# Interface edits in a minibinder against a dinitrogenase cofactor biosynthesis protein

The target is the dinitrogenase iron-molybdenum cofactor biosynthesis protein from Prolixibacteraceae.

Target sequence: MKIIITSTGDNLNAKFDLRFGRAGWFCVYDKETKTTDFIKNNFKDLNGGAGTKSSEMVAELGAKQVVSGHFGPKAKDLLERLKIQMIALDEEELEVEEIINKLQNN

Starting binder sequence: MSAAAYLLYQVEKGKGSLDDYLEALGFFVNIDSDEALENFIRVARAIAKEKKSKKIEELVKKLVEAKTPEEKRKYKVKLIVAIAEQ

Folding the sequences together gives this model.
């Protein structure tokens, strides 16, 4: 099972990115192998449609769950239709590793 | 009778809304069986014909031609996005 966590940087010590569509990076956490990979979000700077393009990207990466802070209305609609669970966290100072540790303990 | 079978029936009878189409596609998008892929393609083809959409028709062709699970997922996702934009 793949879980995507939005991140401001390309490593586990980076801060959680509260914005889904315009996140800097997607951390792809594979729960079966307990490995992580960081993929740059090339859509963060679009003048429009970042939510749609980011939703398409995380779906193509095989995500079953996405952890982020804020999902726009188009992202919510598409992720629901793609059967991808949204986990919203409203905690500004978390590091990606802290979120992964919570996912592993559950 | 499963909810997926009911949605397929509605789509094939021309009674489906856009939401029904997307719900049917959503049932199959994450299932890696040949049957799920065939049902996904059936729904997508019906939508392409009804909407007379060359874009959707081209994406269906690419999905049919896809050889790897990654390519199949790519085009299933692109189809759902394209159909949702109708």
């Amino acid at each position: 099972m793949k879980i995507i966590i939005t991140s401001t940087g390309d490593n586990l010590n980076a801060k959680f990115d509260l914005r889904f569509g315009r996140a800097g990076w997607f951390c792809v956490y594979d729960k079966e192998t307990k490995t992580t990979d960081f993929i740059k979000n090339n859509f963060k700077d679009l003048n429009g449609g970042a939510g749609t393009k980011s939703s398409e990207m995380v779906a193509e990466l095989g995500a079953k769950q996405v952890v982020s802070g804020h999902f726009g209305p188009k992202a919510k609609d598409l992720l629901e239709r793609l059967k991808i669970q949204m986990i919203a966290l409203d905690e500004e100072e978390l590091e990606v590793e802290e979120i992964i540790n919570k996912l592993q303990n559950n | 009778m499963s909810a997926a079978a009911y949605l397929l029936y509605q789509v094939e009878k021309g009674k489906g809304s856009l939401d029904d189409y997307l719900e049917a596609l959503g049932f199959f998008v994450n299932i890696d069986s040949d049957e799920a892929l065939e049902n996904f393609i059936r729904v997508a083809r019906a939508i392409a014909k009804e909407k007379k959409s060359k874009k959707i028709e081209e994406l269906v062709k690419k999905l049919v031609e896809a050889k790897t699970p990654e390519e199949k997922r790519k085009y299933k996702v692109k189809l759902i996005v394209a159909i949702a934009e109708q």

All structures and binding outcomes described here are computed predictions rather than measurements.

## 1. Arg73Met

The binder edit Arg73Met is predicted to be harmful. In the starting design, this helix 5 arginine hydrogen-bonds to the backbone of target Ala59 and rests against target Gly62. Methionine cannot donate that bond and finds no lasting contact in exchange, which probably accounts for the loss.

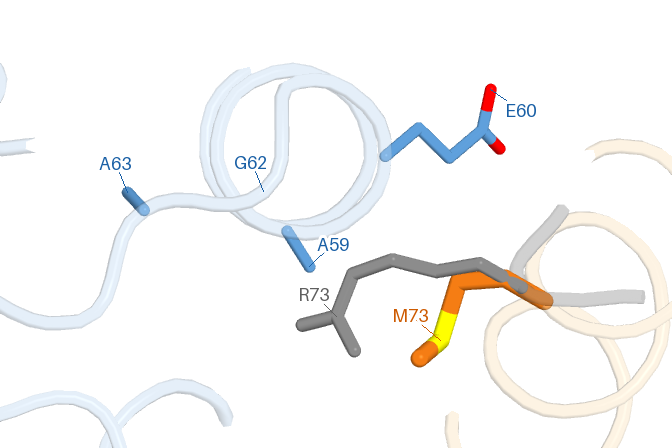
Arg73Met, with the old side chain in gray, the new one in orange, and target Ala59, Glu60, Gly62 and Ala63 in blue. Dashes in these pictures mark polar contacts in a single prediction; the discussion ignores those that don't recur across predictions.

## 2. Arg73Leu

Arg73Leu is predicted to be harmless but no improvement, so the starting design stays. Leucine also gives up the arginine's contacts, yet it settles against target Glu60, as does binder Lys74, while binder Asn30 gains a hydrogen bond to target Lys64. These contacts may supply the compensation that methionine lacks.

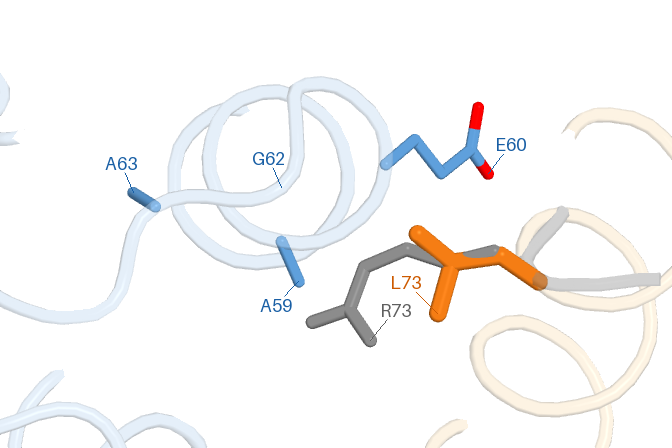
Arg73Leu beside target Ala59, Glu60, Gly62 and Ala63.

## 3. Phe27Tyr/Val77Gln/Ile80Tyr

With Phe27Tyr/Val77Gln/Ile80Tyr, the modelled interface deteriorates sharply, and the binder cannot be placed reliably. Originally, Val77 of binder helix 5 nestles among target Glu56, Ala59, Glu60 and Leu82. Binder Ile80 also meets that leucine, whereas Phe27, in helix 2, only grazes target Lys83. Larger, more polar side chains may disrupt the hydrophobic packing around target Leu82, though no edit is isolated.

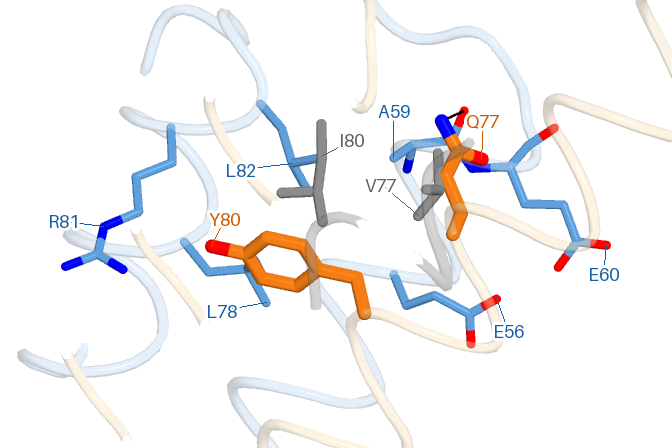
Val77Gln/Ile80Tyr with target Glu56, Ala59, Glu60 and Leu82.

## 4. Phe27Leu/Asn30Val/Ile80Lys

Phe27Leu/Asn30Val/Ile80Lys is a far poorer predicted binder, with no dependable binding geometry. Asn30, in a binder loop, normally hydrogen-bonds to the backbone of target Leu82. Valine has no polar side-chain group, and lysine brings a charge to where binder Ile80 meets the same leucine. Either change could contribute.

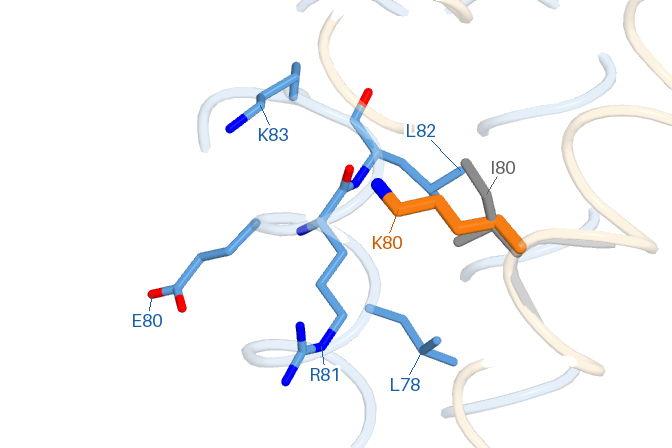
Ile80Lys, laid onto the earlier design's pose, near target Leu78, Arg81 and Leu82.

## 5. Leu22Gln/Asn30Tyr/Val77His

Leu22Gln/Asn30Tyr/Val77His is predicted to be very harmful, and no trustworthy complex emerges. The variant replaces binder Leu22, which lies against target Arg81 from helix 2, along with the loop asparagine and the closely surrounded valine. A polar histidine ring may fit the valine's site badly, but its effect cannot be separated from the others.

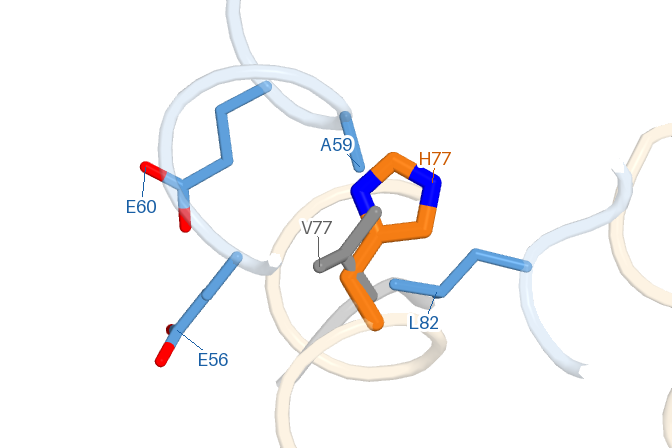
Val77His among target Glu56, Ala59, Glu60 and Leu82.

## 6. Ala84Ile

Ala84Ile yields a poorer predicted binder. The alanine, near the end of binder helix 5, only brushes target Leu78, while isoleucine leans on target Arg81 instead. Binder Val81 gains contact with target Leu78, but binder Val77 loses target Leu82. The branched side chain may therefore shift the helix at the expense of its existing packing.

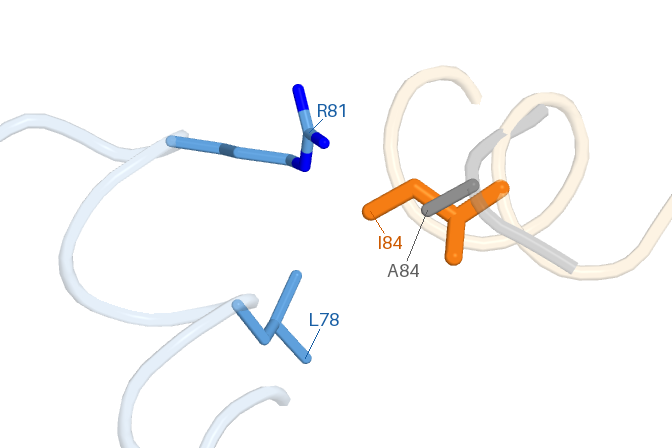
Ala84Ile with target Leu78 and Arg81.

## 7. Glu23Ile/Lys74Arg/Ala84Thr

The modelled interface deteriorates with Glu23Ile/Lys74Arg/Ala84Thr. Binder position 23 has no persistent partner before or after, and position 74 stays in marginal contact with target Glu60. Threonine now packs against target Leu78, so the contacts do not explain the decline.

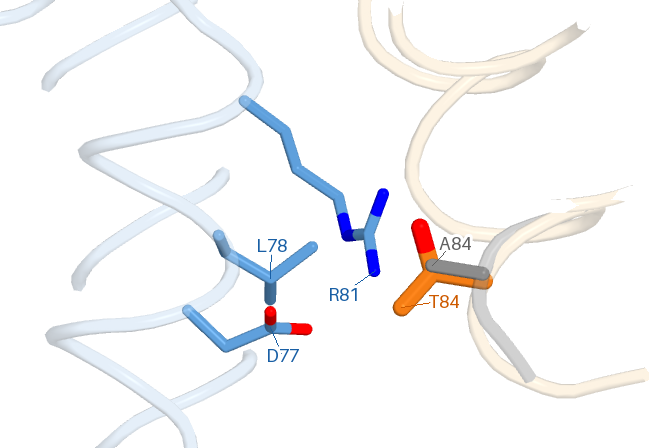
Ala84Thr near target Asp77, Leu78 and Arg81.

## 8. Val81Phe

Val81Phe alone is predicted to be severely harmful. The valine, in binder helix 5, sits against Glu56 on a target helix, and with phenylalanine the binder's placement becomes uncertain. The helices probably approach too closely here to admit an aromatic ring.

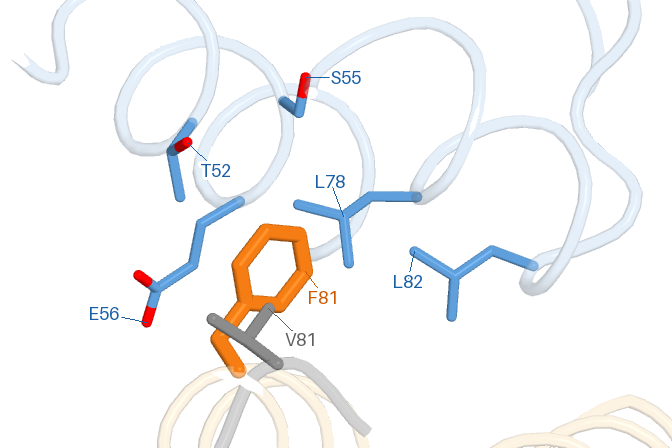
Val81Phe with target Thr52, Ser55, Glu56, Leu78 and Leu82.

## 9. Lys74Gly/Val77Thr/Ile80Val

Lys74Gly/Val77Thr/Ile80Val is a much poorer predicted binder. The contacts reveal little, since the edited positions keep their partners and binder Arg73 merely moves its hydrogen bond from the backbone of target Ala59 to that of Glu60. Plausible costs are a glycine that destabilizes the helix, a partly buried threonine hydroxyl, and less hydrophobic surface against target Leu82.

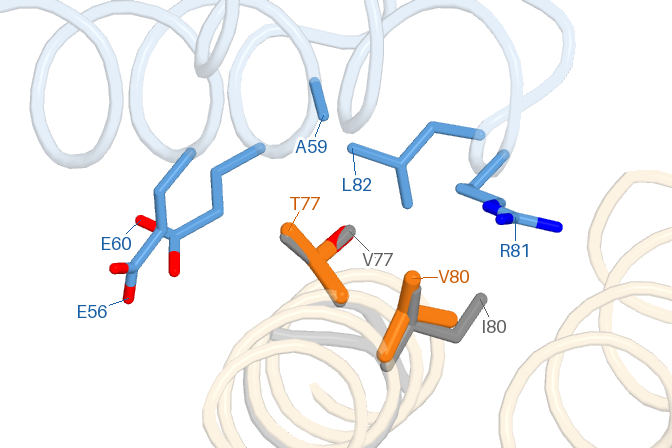
Val77Thr/Ile80Val beside target Glu56, Ala59, Glu60 and Leu82.

## 10. Leu22Val/Glu23Met/Val77Arg

Under Leu22Val/Glu23Met/Val77Arg, the modelled interface deteriorates greatly, leaving no credible bound arrangement. Arginine might seem to complement target Glu56 and Glu60, but the valine it replaces also touches the nonpolar target residues Ala59 and Leu82, where a long, charged group may not fit. Shortening binder Leu22 beside target Arg81 could add to the damage.

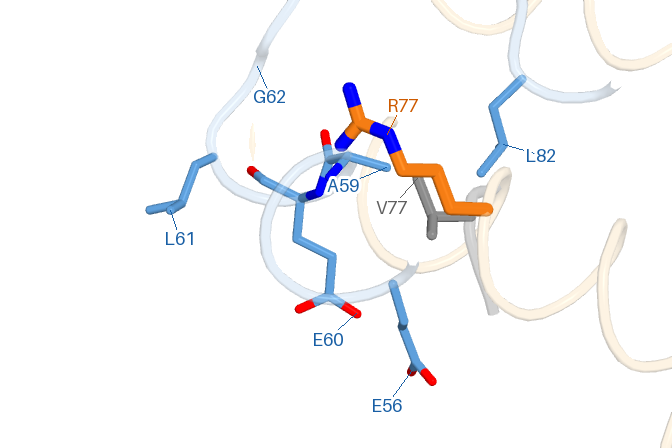
Val77Arg, superimposed on the earlier design's pose, with target Glu56, Ala59, Glu60 and Leu82.

## 11. Val77Ile/Ile80Val/Ala84Gly

Val77Ile/Ile80Val/Ala84Gly is predicted to be very harmful. Binder positions 77 and 80 retain their partners, while glycine loses the alanine's faint contact with target Leu78. Binder Val81 picks up that leucine, and binder Arg73 leaves target Gly62. These modest shifts hardly explain so large a loss, which may reflect altered side-chain shapes or a less stable helix end.

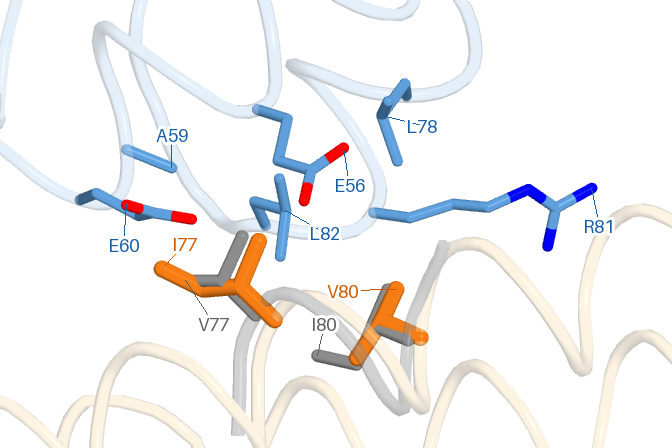
Val77Ile/Ile80Val with target Glu56, Ala59, Glu60, Leu78 and Leu82.

## 12. Arg73Asn/Val81Glu/Glu85Arg

Arg73Asn/Val81Glu/Glu85Arg gives a far poorer predicted binder that cannot be positioned with confidence. The new glutamate would face target Glu56, inviting repulsion, and asparagine may be too short to reach the backbone of target Ala59. Binder Glu85 originally just skims target Thr52. Each edit's share of the loss is unknown.

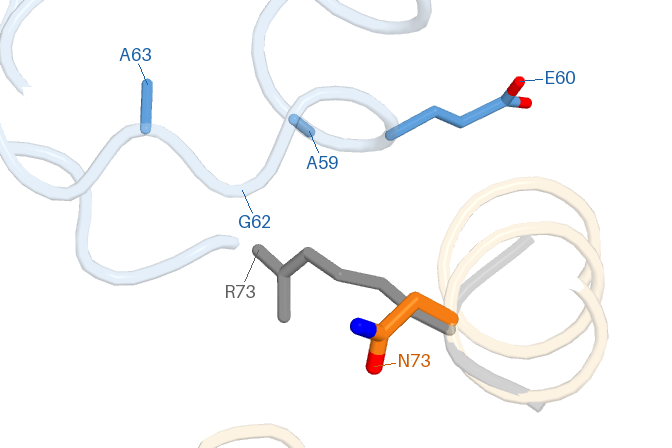
Arg73Asn, overlaid on the earlier design's pose, near target Ala59, Glu60, Gly62 and Ala63.

## 13. Glu23Asp/Phe27Tyr/Lys78Arg

Glu23Asp/Phe27Tyr/Lys78Arg is predicted to be harmless, and the starting design remains the best design so far. Lys78, in binder helix 5, forms salt bridges with target Glu56 and Glu60. Arginine keeps the Glu60 bridge and lies along Glu56, suggesting that either cation suits this acidic patch. Neither new helix 2 residue engages the target steadily, and binder Arg73 loses touch with target Gly62.

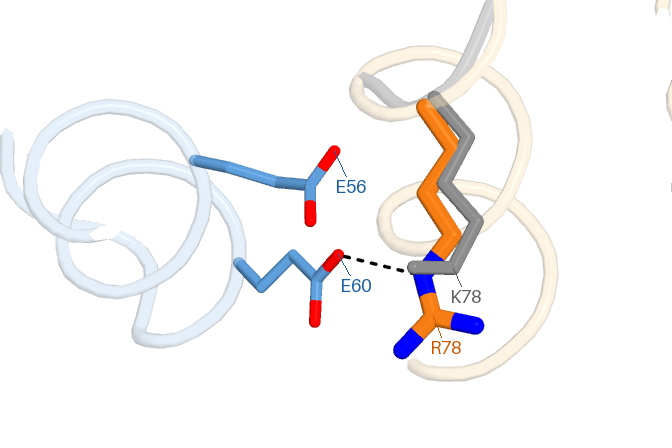
Lys78Arg with target Glu56 and Glu60.

## 14. Ala84Phe

With Ala84Phe the modelled interface improves, and this variant becomes the best design so far. Where alanine scarcely reaches target Leu78, the ring packs against both target Asp77 and Leu78. Binder Val81 also gains target Leu78, while binder Arg73 releases target Gly62. The Val81 contact appears in poorer variants too, so the benefit more likely comes from the ring covering additional surface while binder Val77 keeps its hold on target Leu82.

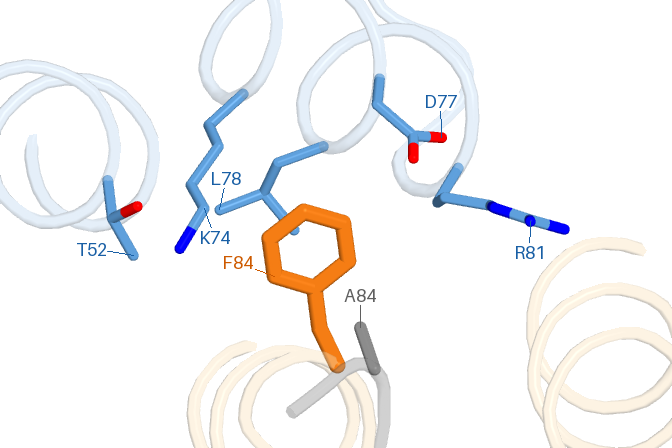
Ala84Phe among target Thr52, Lys74, Asp77, Leu78 and Arg81.

## 15. Leu18Lys/Phe27Leu/Gln86Ser

Added to Ala84Phe, Leu18Lys/Phe27Leu/Gln86Ser is predicted to be helpful and is carried forward. None of these positions, in helix 2 and at the binder's C-terminus, holds a stable target contact before or after. Binder Asn30 does gain a hydrogen bond to the backbone of target Lys83. The effect may thus be indirect, through the seating of the loop, and no single edit can be credited.

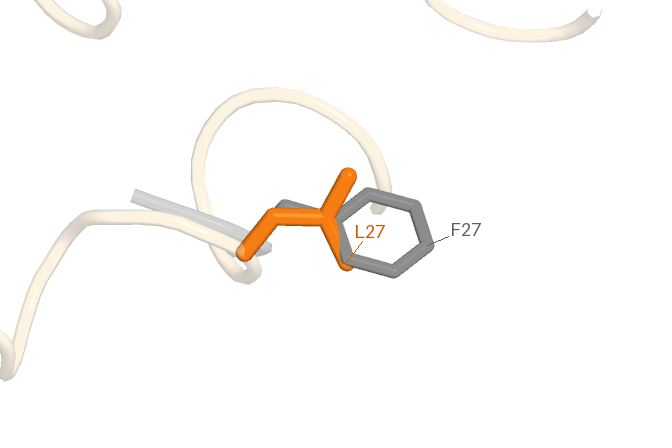
Phe27Leu, with no target residue near enough to be drawn.

## 16. Glu23Ser

Glu23Ser leaves predicted binding essentially unchanged from the best design so far and is not kept. Serine turns a glancing contact with target Arg81 into a hydrogen bond, and binder Arg73 regains target Gly62. The new bond may gain little because it competes with water.

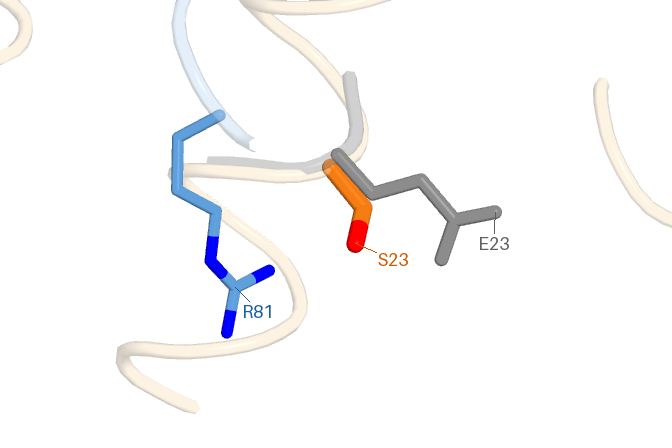
Glu23Ser beside target Arg81.

## 17. Leu22Trp/Gly26Asp/Asn30Tyr

Leu22Trp/Gly26Asp/Asn30Tyr is a far poorer predicted binder than the best design so far. Tryptophan still rests on target Arg81, and tyrosine preserves the loop's hydrogen bonds while packing against target Lys83. Aspartate, replacing a helix 2 glycine at the fringe of the interface, adds packing and a salt bridge to that lysine. However, binder Asp19 loses its salt bridge with target Arg81, and binder Arg73 shifts from target Ala59 to Glu60 and Gly62. The added bulk may displace the binder enough to outweigh the new contacts.

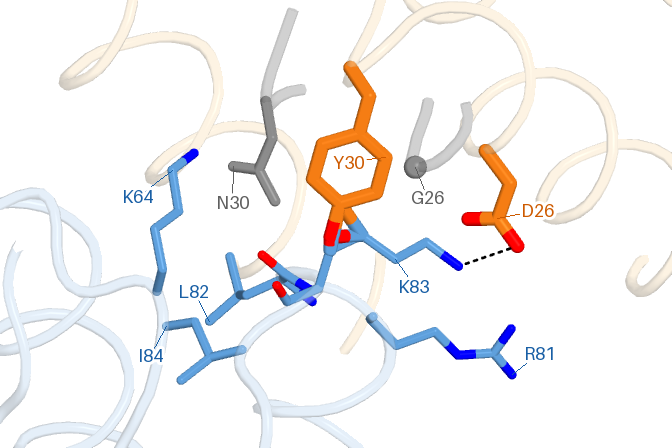
Gly26Asp/Asn30Tyr with target Lys64, Arg81, Leu82 and Lys83.

## The final design and what the target favors

The best design overall carries Leu18Lys/Phe27Leu/Ala84Phe/Gln86Ser. It is a far better predicted binder than the starting design, and its interface is modelled with confidence.

Final binder sequence: MSAAAYLLYQVEKGKGSKDDYLEALGLFVNIDSDEALENFIRVARAIAKEKKSKKIEELVKKLVEAKTPEEKRKYKVKLIVAIFES

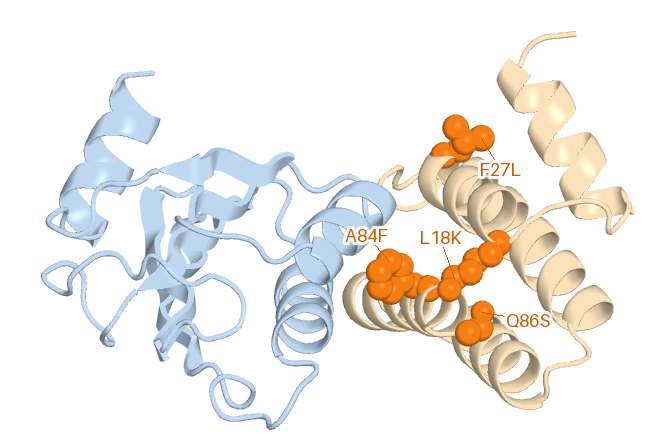
The final complex, with the target in pale blue, the binder in pale orange, and side chains that differ from the start as orange spheres.

The predictions favor a hydrophobic face on binder helix 5, with Val77, Ile80 and Val81 together covering target Glu56, Ala59, Glu60, Leu78 and Leu82. At binder position 84, an aromatic ring extends this face over target Asp77 and Leu78. Charge pairing flanks the packing, with lysine, or apparently arginine, at binder position 78 facing the target glutamates and binder Asp19 meeting target Arg81. Binder Leu22 gives that arginine a nonpolar surface, while binder Asn30 and Arg73 hydrogen-bond to the target backbone, although leucine is tolerated at 73.

The predictions disfavor phenylalanine at binder position 81, isoleucine at 84 and methionine at 73. Every variant that alters binder Leu22, Asn30, Val77 or Ile80, or puts glycine in helix 5, also fares much worse, though always in combination with other edits. Extra contacts alone are a poor guide: the favored design preserves the compact aliphatic centre and adds bulk at the end of the helix, where there appears to be room.